Student: The binder covers a largely helical surface of a CHAD domain-containing protein from Dulcicalothrix desertica, where hydrophobic side chains lie among charged and polar ones.

The target is: MTSTTLLRSYLRGMTKLQIEQSLDSNYEVLHSLRKQAKRLRSQMELFTEFYGSNYAEHLTEVKNVQNILGEIYNSDVLEDWLIDVFGKDFTENLPTLTNLLVDKRHQLWQQWVLTRKHHTQSDKRNQMYLAILHQL

The starting nanobody is: QVQLQESGGGLVQPGGSLRLSCAASGSTRNIFQVGWYRQAPGKQREQVATILYNGITDYADSVKGRFTISRDNAKNTVYLQMNSLKPEDTAVYYCNAIYFPYGGHPSESWGQGTQVTVSS

Predicted complex (target, then binder):
Amino acid sequence: MTSTTLLRSYLRGMTKLQIEQSLDSNYEVLHSLRKQAKRLRSQMELFTEFYGSNYAEHLTEVKNVQNILGEIYNSDVLEDWLIDVFGKDFTENLPTLTNLLVDKRHQLWQQWVLTRKHHTQSDKRNQMYLAILHQL
Amino acid sequence: QVQLQESGGGLVQPGGSLRLSCAASGSTRNIFQVGWYRQAPGKQREQVATILYNGITDYADSVKGRFTISRDNAKNTVYLQMNSLKPEDTAVYYCNAIYFPYGGHPSESWGQGTQVTVSS
């Protein structure tokens, strides 16, 4: 997949999440976006030394998206494992752990809401597109 | 499971005020965000105001300075104070909650809506 195709897929994924009116409840879209951000970051890192601070800033923004979505994914995996080992009753039987997991979830999703709001402005998306395409 | 019940809608003159209430019940400890959304006839539903579990708020530009979202944790109730109402604020207002049941995926609950009509 070319760098242009990766960028278009990433921006389309961010726009699709913007169209949802309350929260990114479509887990398939969020999971796909995590993978696209990882791939885009890897492509952009190949060219970091050849491009200016604007390119480096957009790379940092893609890294941040990847990191936040990766942490959300990791917390999903941990909770799936807890259900597998202890059953769905773990929330009643392990209330301290459950509270910690909820607190972590809240922190991660707050970061995601703020990050998504920053990235979904049309001017920001167009600036990223031009900066990346002109350098690639 | 989170259930939401709105109240406080009605008919009001331009320049008037209303206070909407959204009472939450069920698994309310897991609520991440409560928001107010509105839909006017023939228009898409739009965000009006949201409040996060930690009190951070966000407002649509069209209501900033006129509307205030707040929360009473003891009553599990979120309020929307609407001041300086305009005919353009006429809509069905919906409460929405985003919460995390165990198992990791976010879920949404919507109320049934309350009509707000601003008319002479």

Numbering runs sequentially along each chain, with no antibody scheme. How do we judge an edit?

Tutor: We compare each mutant with the parent, the best design so far. All structures and effects on binding are computed predictions, not measurements.

Student: How do R29I, I98D and P106L change affinity for the target?

Tutor: They probably lower it sharply. In the parent, R29 hydrogen-bonds to target N99, while I98 and P106 rest against target L23, with P106 also meeting target W109. Aspartate beside a leucine may be costly, but the mutant cannot be placed reliably, so the cause stays open.

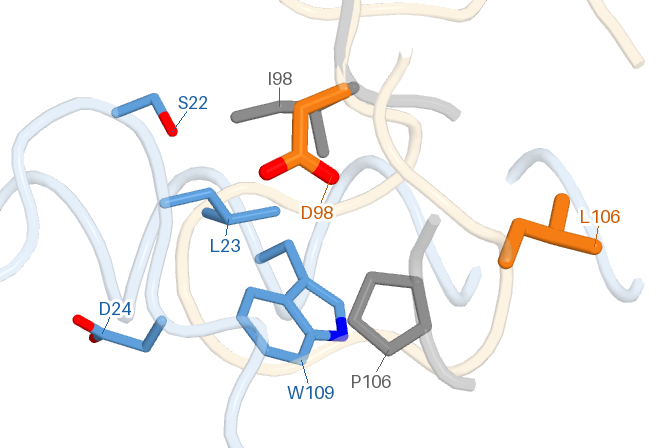
P106L and I98D, overlaid on the parent's pose near target L23 and W109, with old side chains gray, new ones orange and target residues blue. The close-ups each come from a single predicted structure, whose polar contacts are dashed; the description keeps to bonds found in a majority of the models.

Student: What happens when I98Y, F100N and H105Y are introduced?

Tutor: Predicted affinity falls steeply. The parent's I98 touches target L23, H105 meets target Y27, and F100 lies against target R105, H106 and W109. Asparagine would offer much less hydrophobic surface than that ring, though no dependable model shows the new contacts.

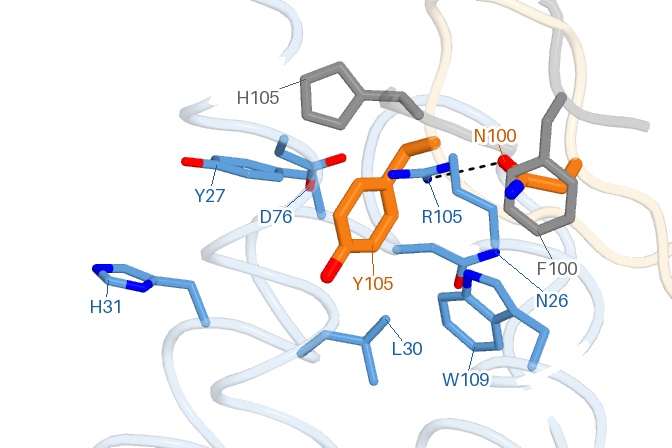
H105Y and F100N, with target Y27, R105 and W109.

Student: Consider F32Y and G103K. Do they raise, lower or preserve binding?

Tutor: They are predicted to preserve it, and the parent stays. In CDR1, Y32 gives up target V113 but hydrogen-bonds to the backbone of target Q110. In CDR3, K103 adds a salt bridge to target D80, while binder D58 loses one to target K117. The gains and losses may cancel.

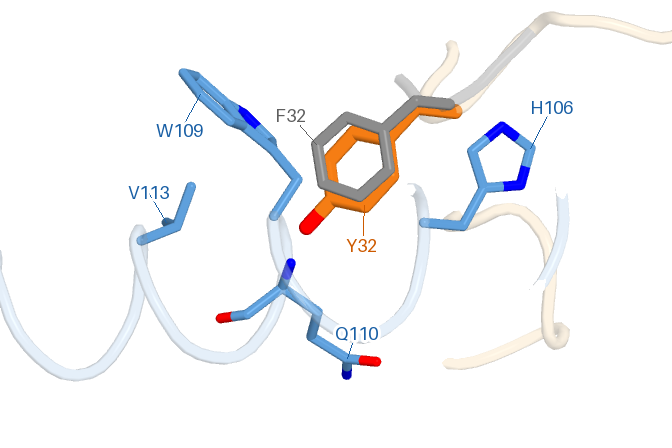
F32Y among target H106, W109, Q110 and V113.

Student: Estimate whether F32Y, Y53W and G103K improve, impair or maintain binding.

Tutor: They likely improve it, and this mutant becomes the parent. Only Y53W separates it from the previous one. Y53 in CDR2 touches target H106 and hydrogen-bonds to Q110; the larger tryptophan spans target H106, Q107 and Q110 and hydrogen-bonds to D103, which plausibly helps in this setting. The binder also shifts, bringing K103 against target D76 and breaking the bond from binder N54 to target Q110.

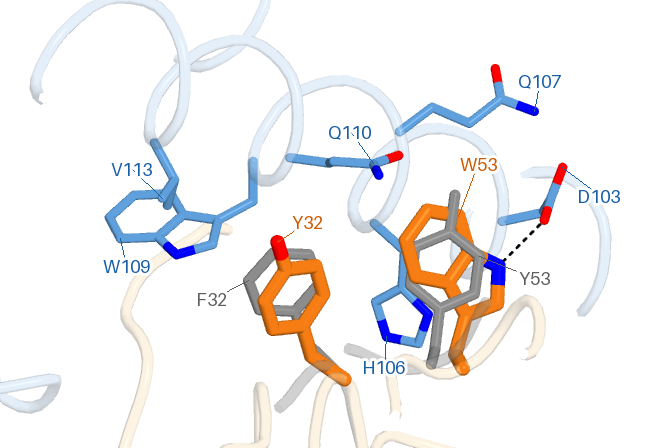
F32Y and Y53W, with target D103, H106, Q107, W109 and Q110.

Student: How do I31W and N54Q change affinity?

Tutor: They probably lower it. Before and after, position 31 only grazes target H106, and position 54 target Q110. The losses lie elsewhere: binder L52 leaves target Q110, and K103 loses a backbone hydrogen bond to target R105. The larger side chains may disturb the loops indirectly.

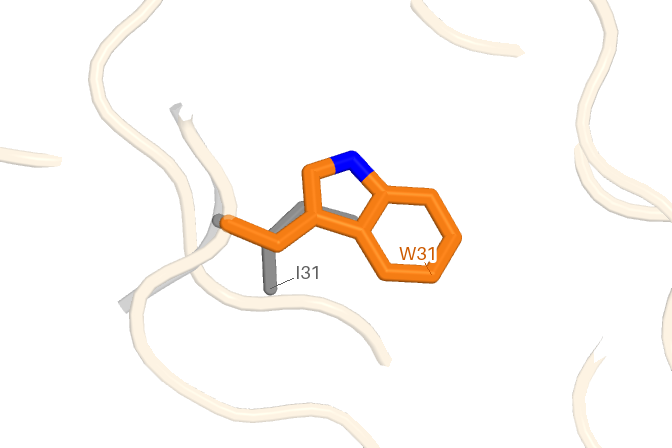
I31W, with no target residue near enough to draw.

Student: What happens with K103R and P106D?

Tutor: Modelled affinity falls. R103 forms salt bridges with target D76 and D80 but lacks the lysine's backbone bonds to target E79 and R105. D106 loses the proline's contacts with target L23, D24 and W109, and the binder shifts. A carboxylate probably suits that mostly hydrophobic spot poorly, though either edit could be responsible.

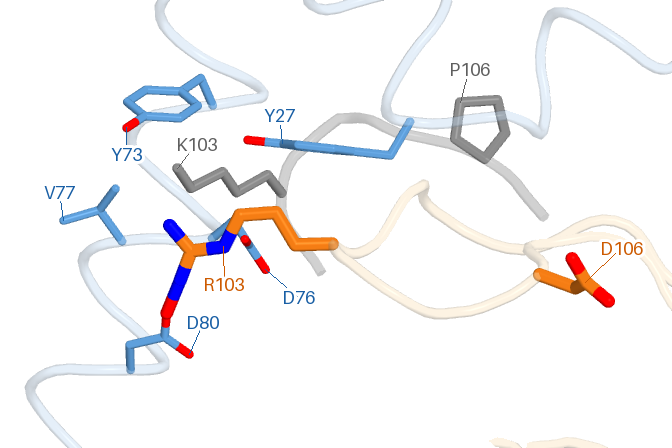
K103R and P106D, with the parent overlaid on the new pose, near target Y27, D76 and D80.

Student: Consider R29I and G104F. Is binding raised, lowered or preserved?

Tutor: The prediction is that it rises, and both edits carry forward. G104 offers only a backbone hydrogen bond to target D76. F104 keeps it and nestles against target I72, D76, R105, L108 and W109. I29 merely brushes the target, where R29 leans on target T98. Burying the ring is the likelier source of the gain, though neither edit appears alone.

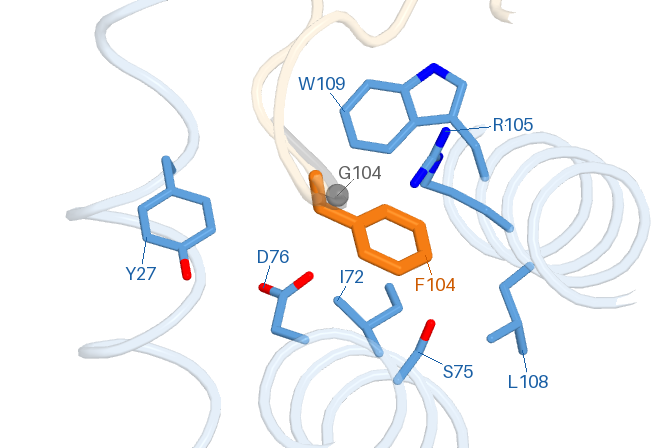
G104F among target I72, D76, R105, L108 and W109.

Student: Would you expect Y32G, L52Y and F104Y to improve, impair or maintain binding?

Tutor: They likely impair it severely, leaving no trustworthy pose. Glycine removes the ring that lies on target H106, W109 and Q110. Tyrosine adds bulk where L52 meets target Q110, and a hydroxyl where F104 meets target I72 and L108. Any of these could hurt.

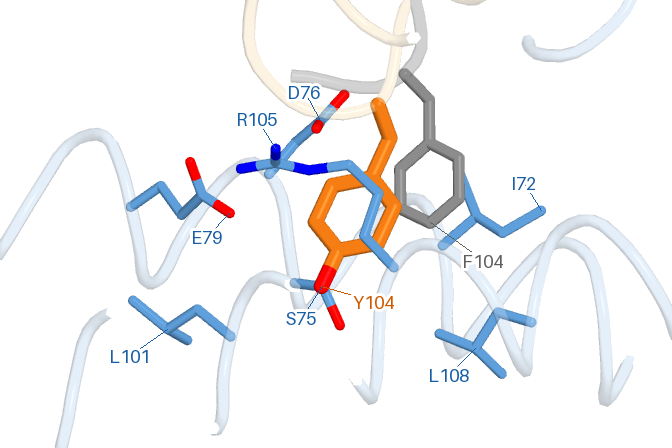
F104Y, with target I72, S75, D76, R105 and L108.

Student: How do Y32D, F100W and Y102H change affinity?

Tutor: They probably lower it greatly. The parent's Y32 and F100 both cover target H106 and W109, while Y102 only skims target D80 and I83. Swapping one ring for a charge and enlarging another could spoil that shared fit, but the mutant's placement is too uncertain to tell.

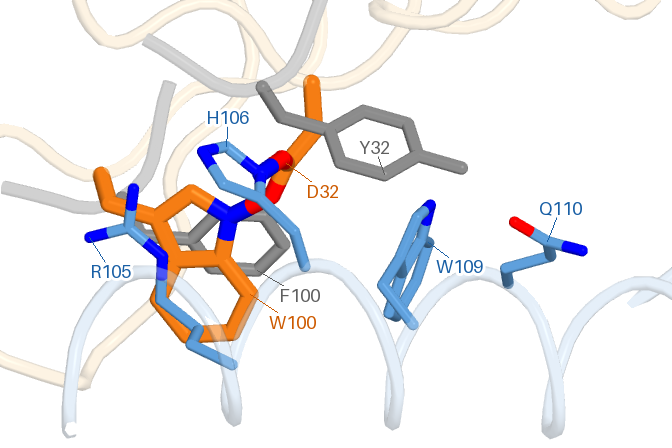
F100W and Y32D, with target R105, H106, W109 and Q110.

Student: What happens when W53Y, I98V and H105K go in?

Tutor: Predicted affinity holds steady, so the parent stays. Y53 loses the hydrogen bond to target D103 but makes one to target Q110, as does binder N54, and Y102 bonds to target D80. V98 gives up a faint contact with target L23, and K105 leaves target Y27. The new bonds may compensate, so tryptophan at 53 seems replaceable in this combination.

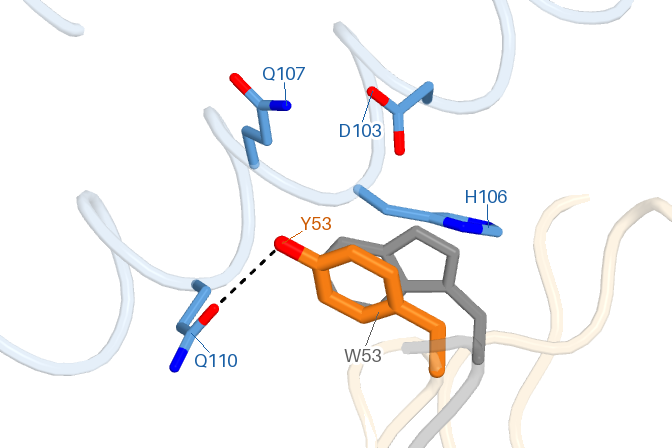
W53Y beside target D103, H106, Q107 and Q110.

Student: Consider Y32S, W53L and F104Q. Do they raise, lower or preserve binding?

Tutor: They are predicted to lower it. S32 still reaches target H106 and W109 but loses Q110. L53 retains only target H106, and Q104 finds no lasting contact where the phenylalanine sits. The binder shifts and gains hydrogen bonds elsewhere, which apparently cannot replace the aromatic packing.

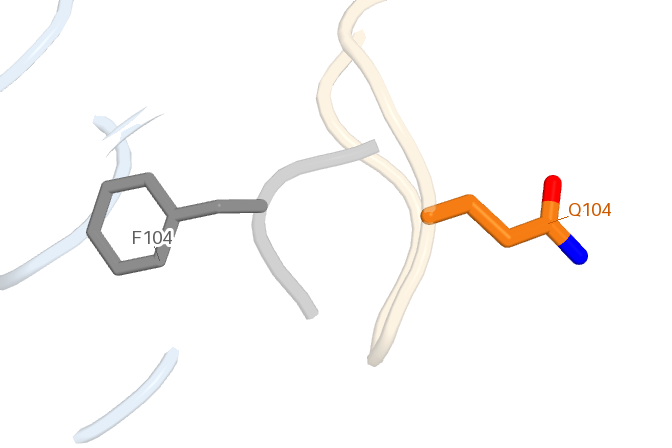
F104Q, with the parent overlaid on the new pose and no target residue near enough to draw.

Student: Estimate the effect of F100Y and Y102D on binding.

Tutor: They likely impair it badly, and no credible pose emerges. F100Y adds a hydroxyl where the ring fits against target R105, H106 and W109. Y102D puts a negative charge near target D80. Crowding and repulsion are both plausible, and this mutant cannot separate them.

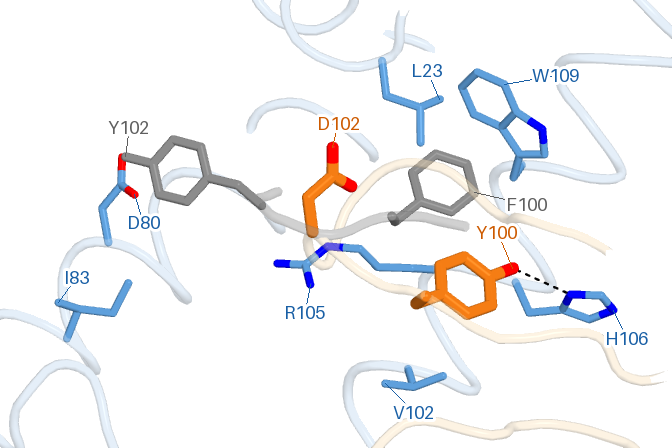
F100Y and Y102D, with target D80, I83, R105, H106 and W109.

Student: How do Y32F, I56N and E108D change affinity?

Tutor: They probably lower it a great deal, with no reliable complex to inspect. The parent's contacts explain little: phenylalanine at 32 fits in the starting design, and I56 hardly reaches target Q110. Shortening E108 might cost its contact with target L23, but that is a guess.

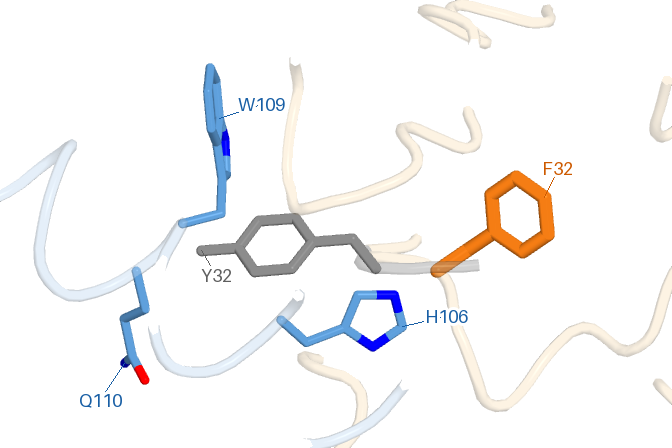
Y32F, overlaid on the parent's pose, with target H106, W109 and Q110.

Student: What happens with Y32L, P106L and S107K?

Tutor: Computed affinity falls. L32 keeps target H106 and W109 but loses Q110, L106 trades target L23 for S25, and K107 lacks even the serine's light touch on target L23. Binder W53 also loses its hold on target D103 and Q110, so part of the cost may be indirect.

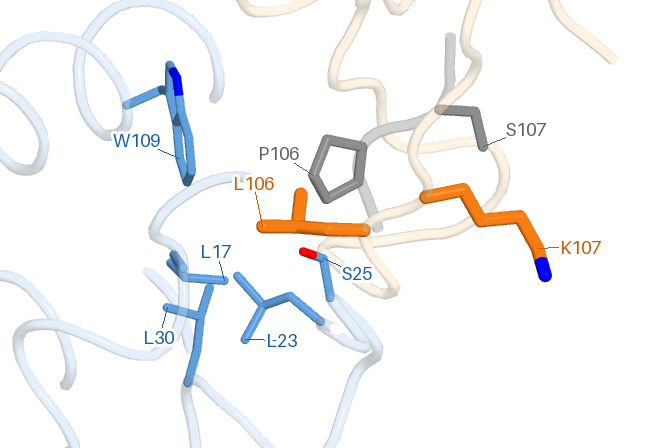
P106L and S107K, with target L23, S25 and W109.

Student: Consider H105F, P106M and E108R. Is binding raised, lowered or preserved?

Tutor: It is predicted to rise, making this the parent. F105 keeps the histidine's contact with target Y27 and adds L23. M106 moves from target L23 and W109 to I19, and R108 trades target L23 for a salt bridge with E20. Binder Y102 also bonds to target D80, although F100 loses target H106. Hydrophobic coverage and charge pairing may both contribute.

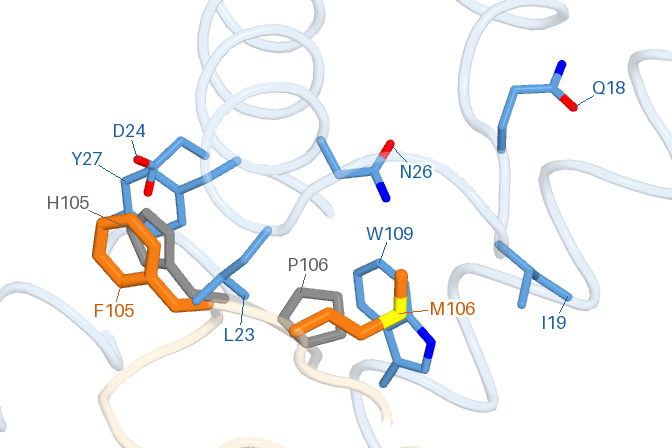
P106M and H105F, with target I19, L23, Y27 and W109.

Student: Which design comes out best overall?

Tutor: That one, carrying R29I, F32Y, Y53W, G103K, G104F, H105F, P106M and E108R. Its predicted binding is far better than at the start, with moderate confidence in the modelled interface.

Its sequence is: QVQLQESGGGLVQPGGSLRLSCAASGSTINIYQVGWYRQAPGKQREQVATILWNGITDYADSVKGRFTISRDNAKNTVYLQMNSLKPEDTAVYYCNAIYFPYKFFMSRSWGQGTQVTVSS

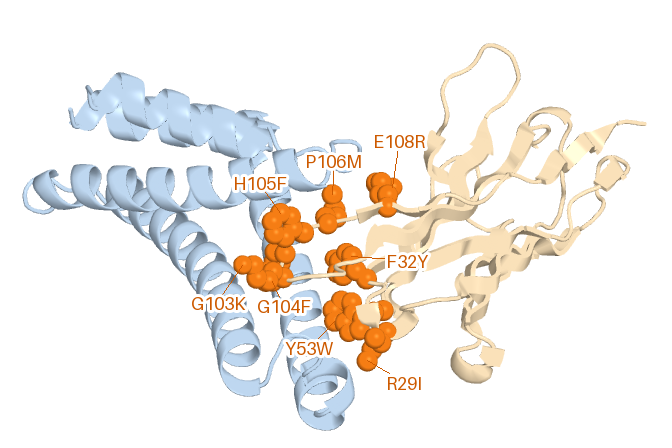
The final complex, with the target pale blue, the binder pale orange and side chains that differ from the start as orange spheres.

Student: What does this target want from a binder?

Tutor: The predictions favor aromatic rings along its helices: tyrosine or phenylalanine at binder position 32, tryptophan or tyrosine at 53, and phenylalanine at 100, together covering target R105, H106, W109 and Q110. They also favor F104 against target I72 and L108, and hydrophobic F105 and M106 over target Y27, L23 and I19. Positive charges suit the acidic spots, with K103 at target D80 and R108 at target E20.

They disfavor replacing the rings at 32, 53, 100 and 104 with smaller or polar side chains, and every mutant that alters F100 or introduces aspartate fares worse. Because the edits come in groups, these preferences are firmer for the combinations than for any single residue.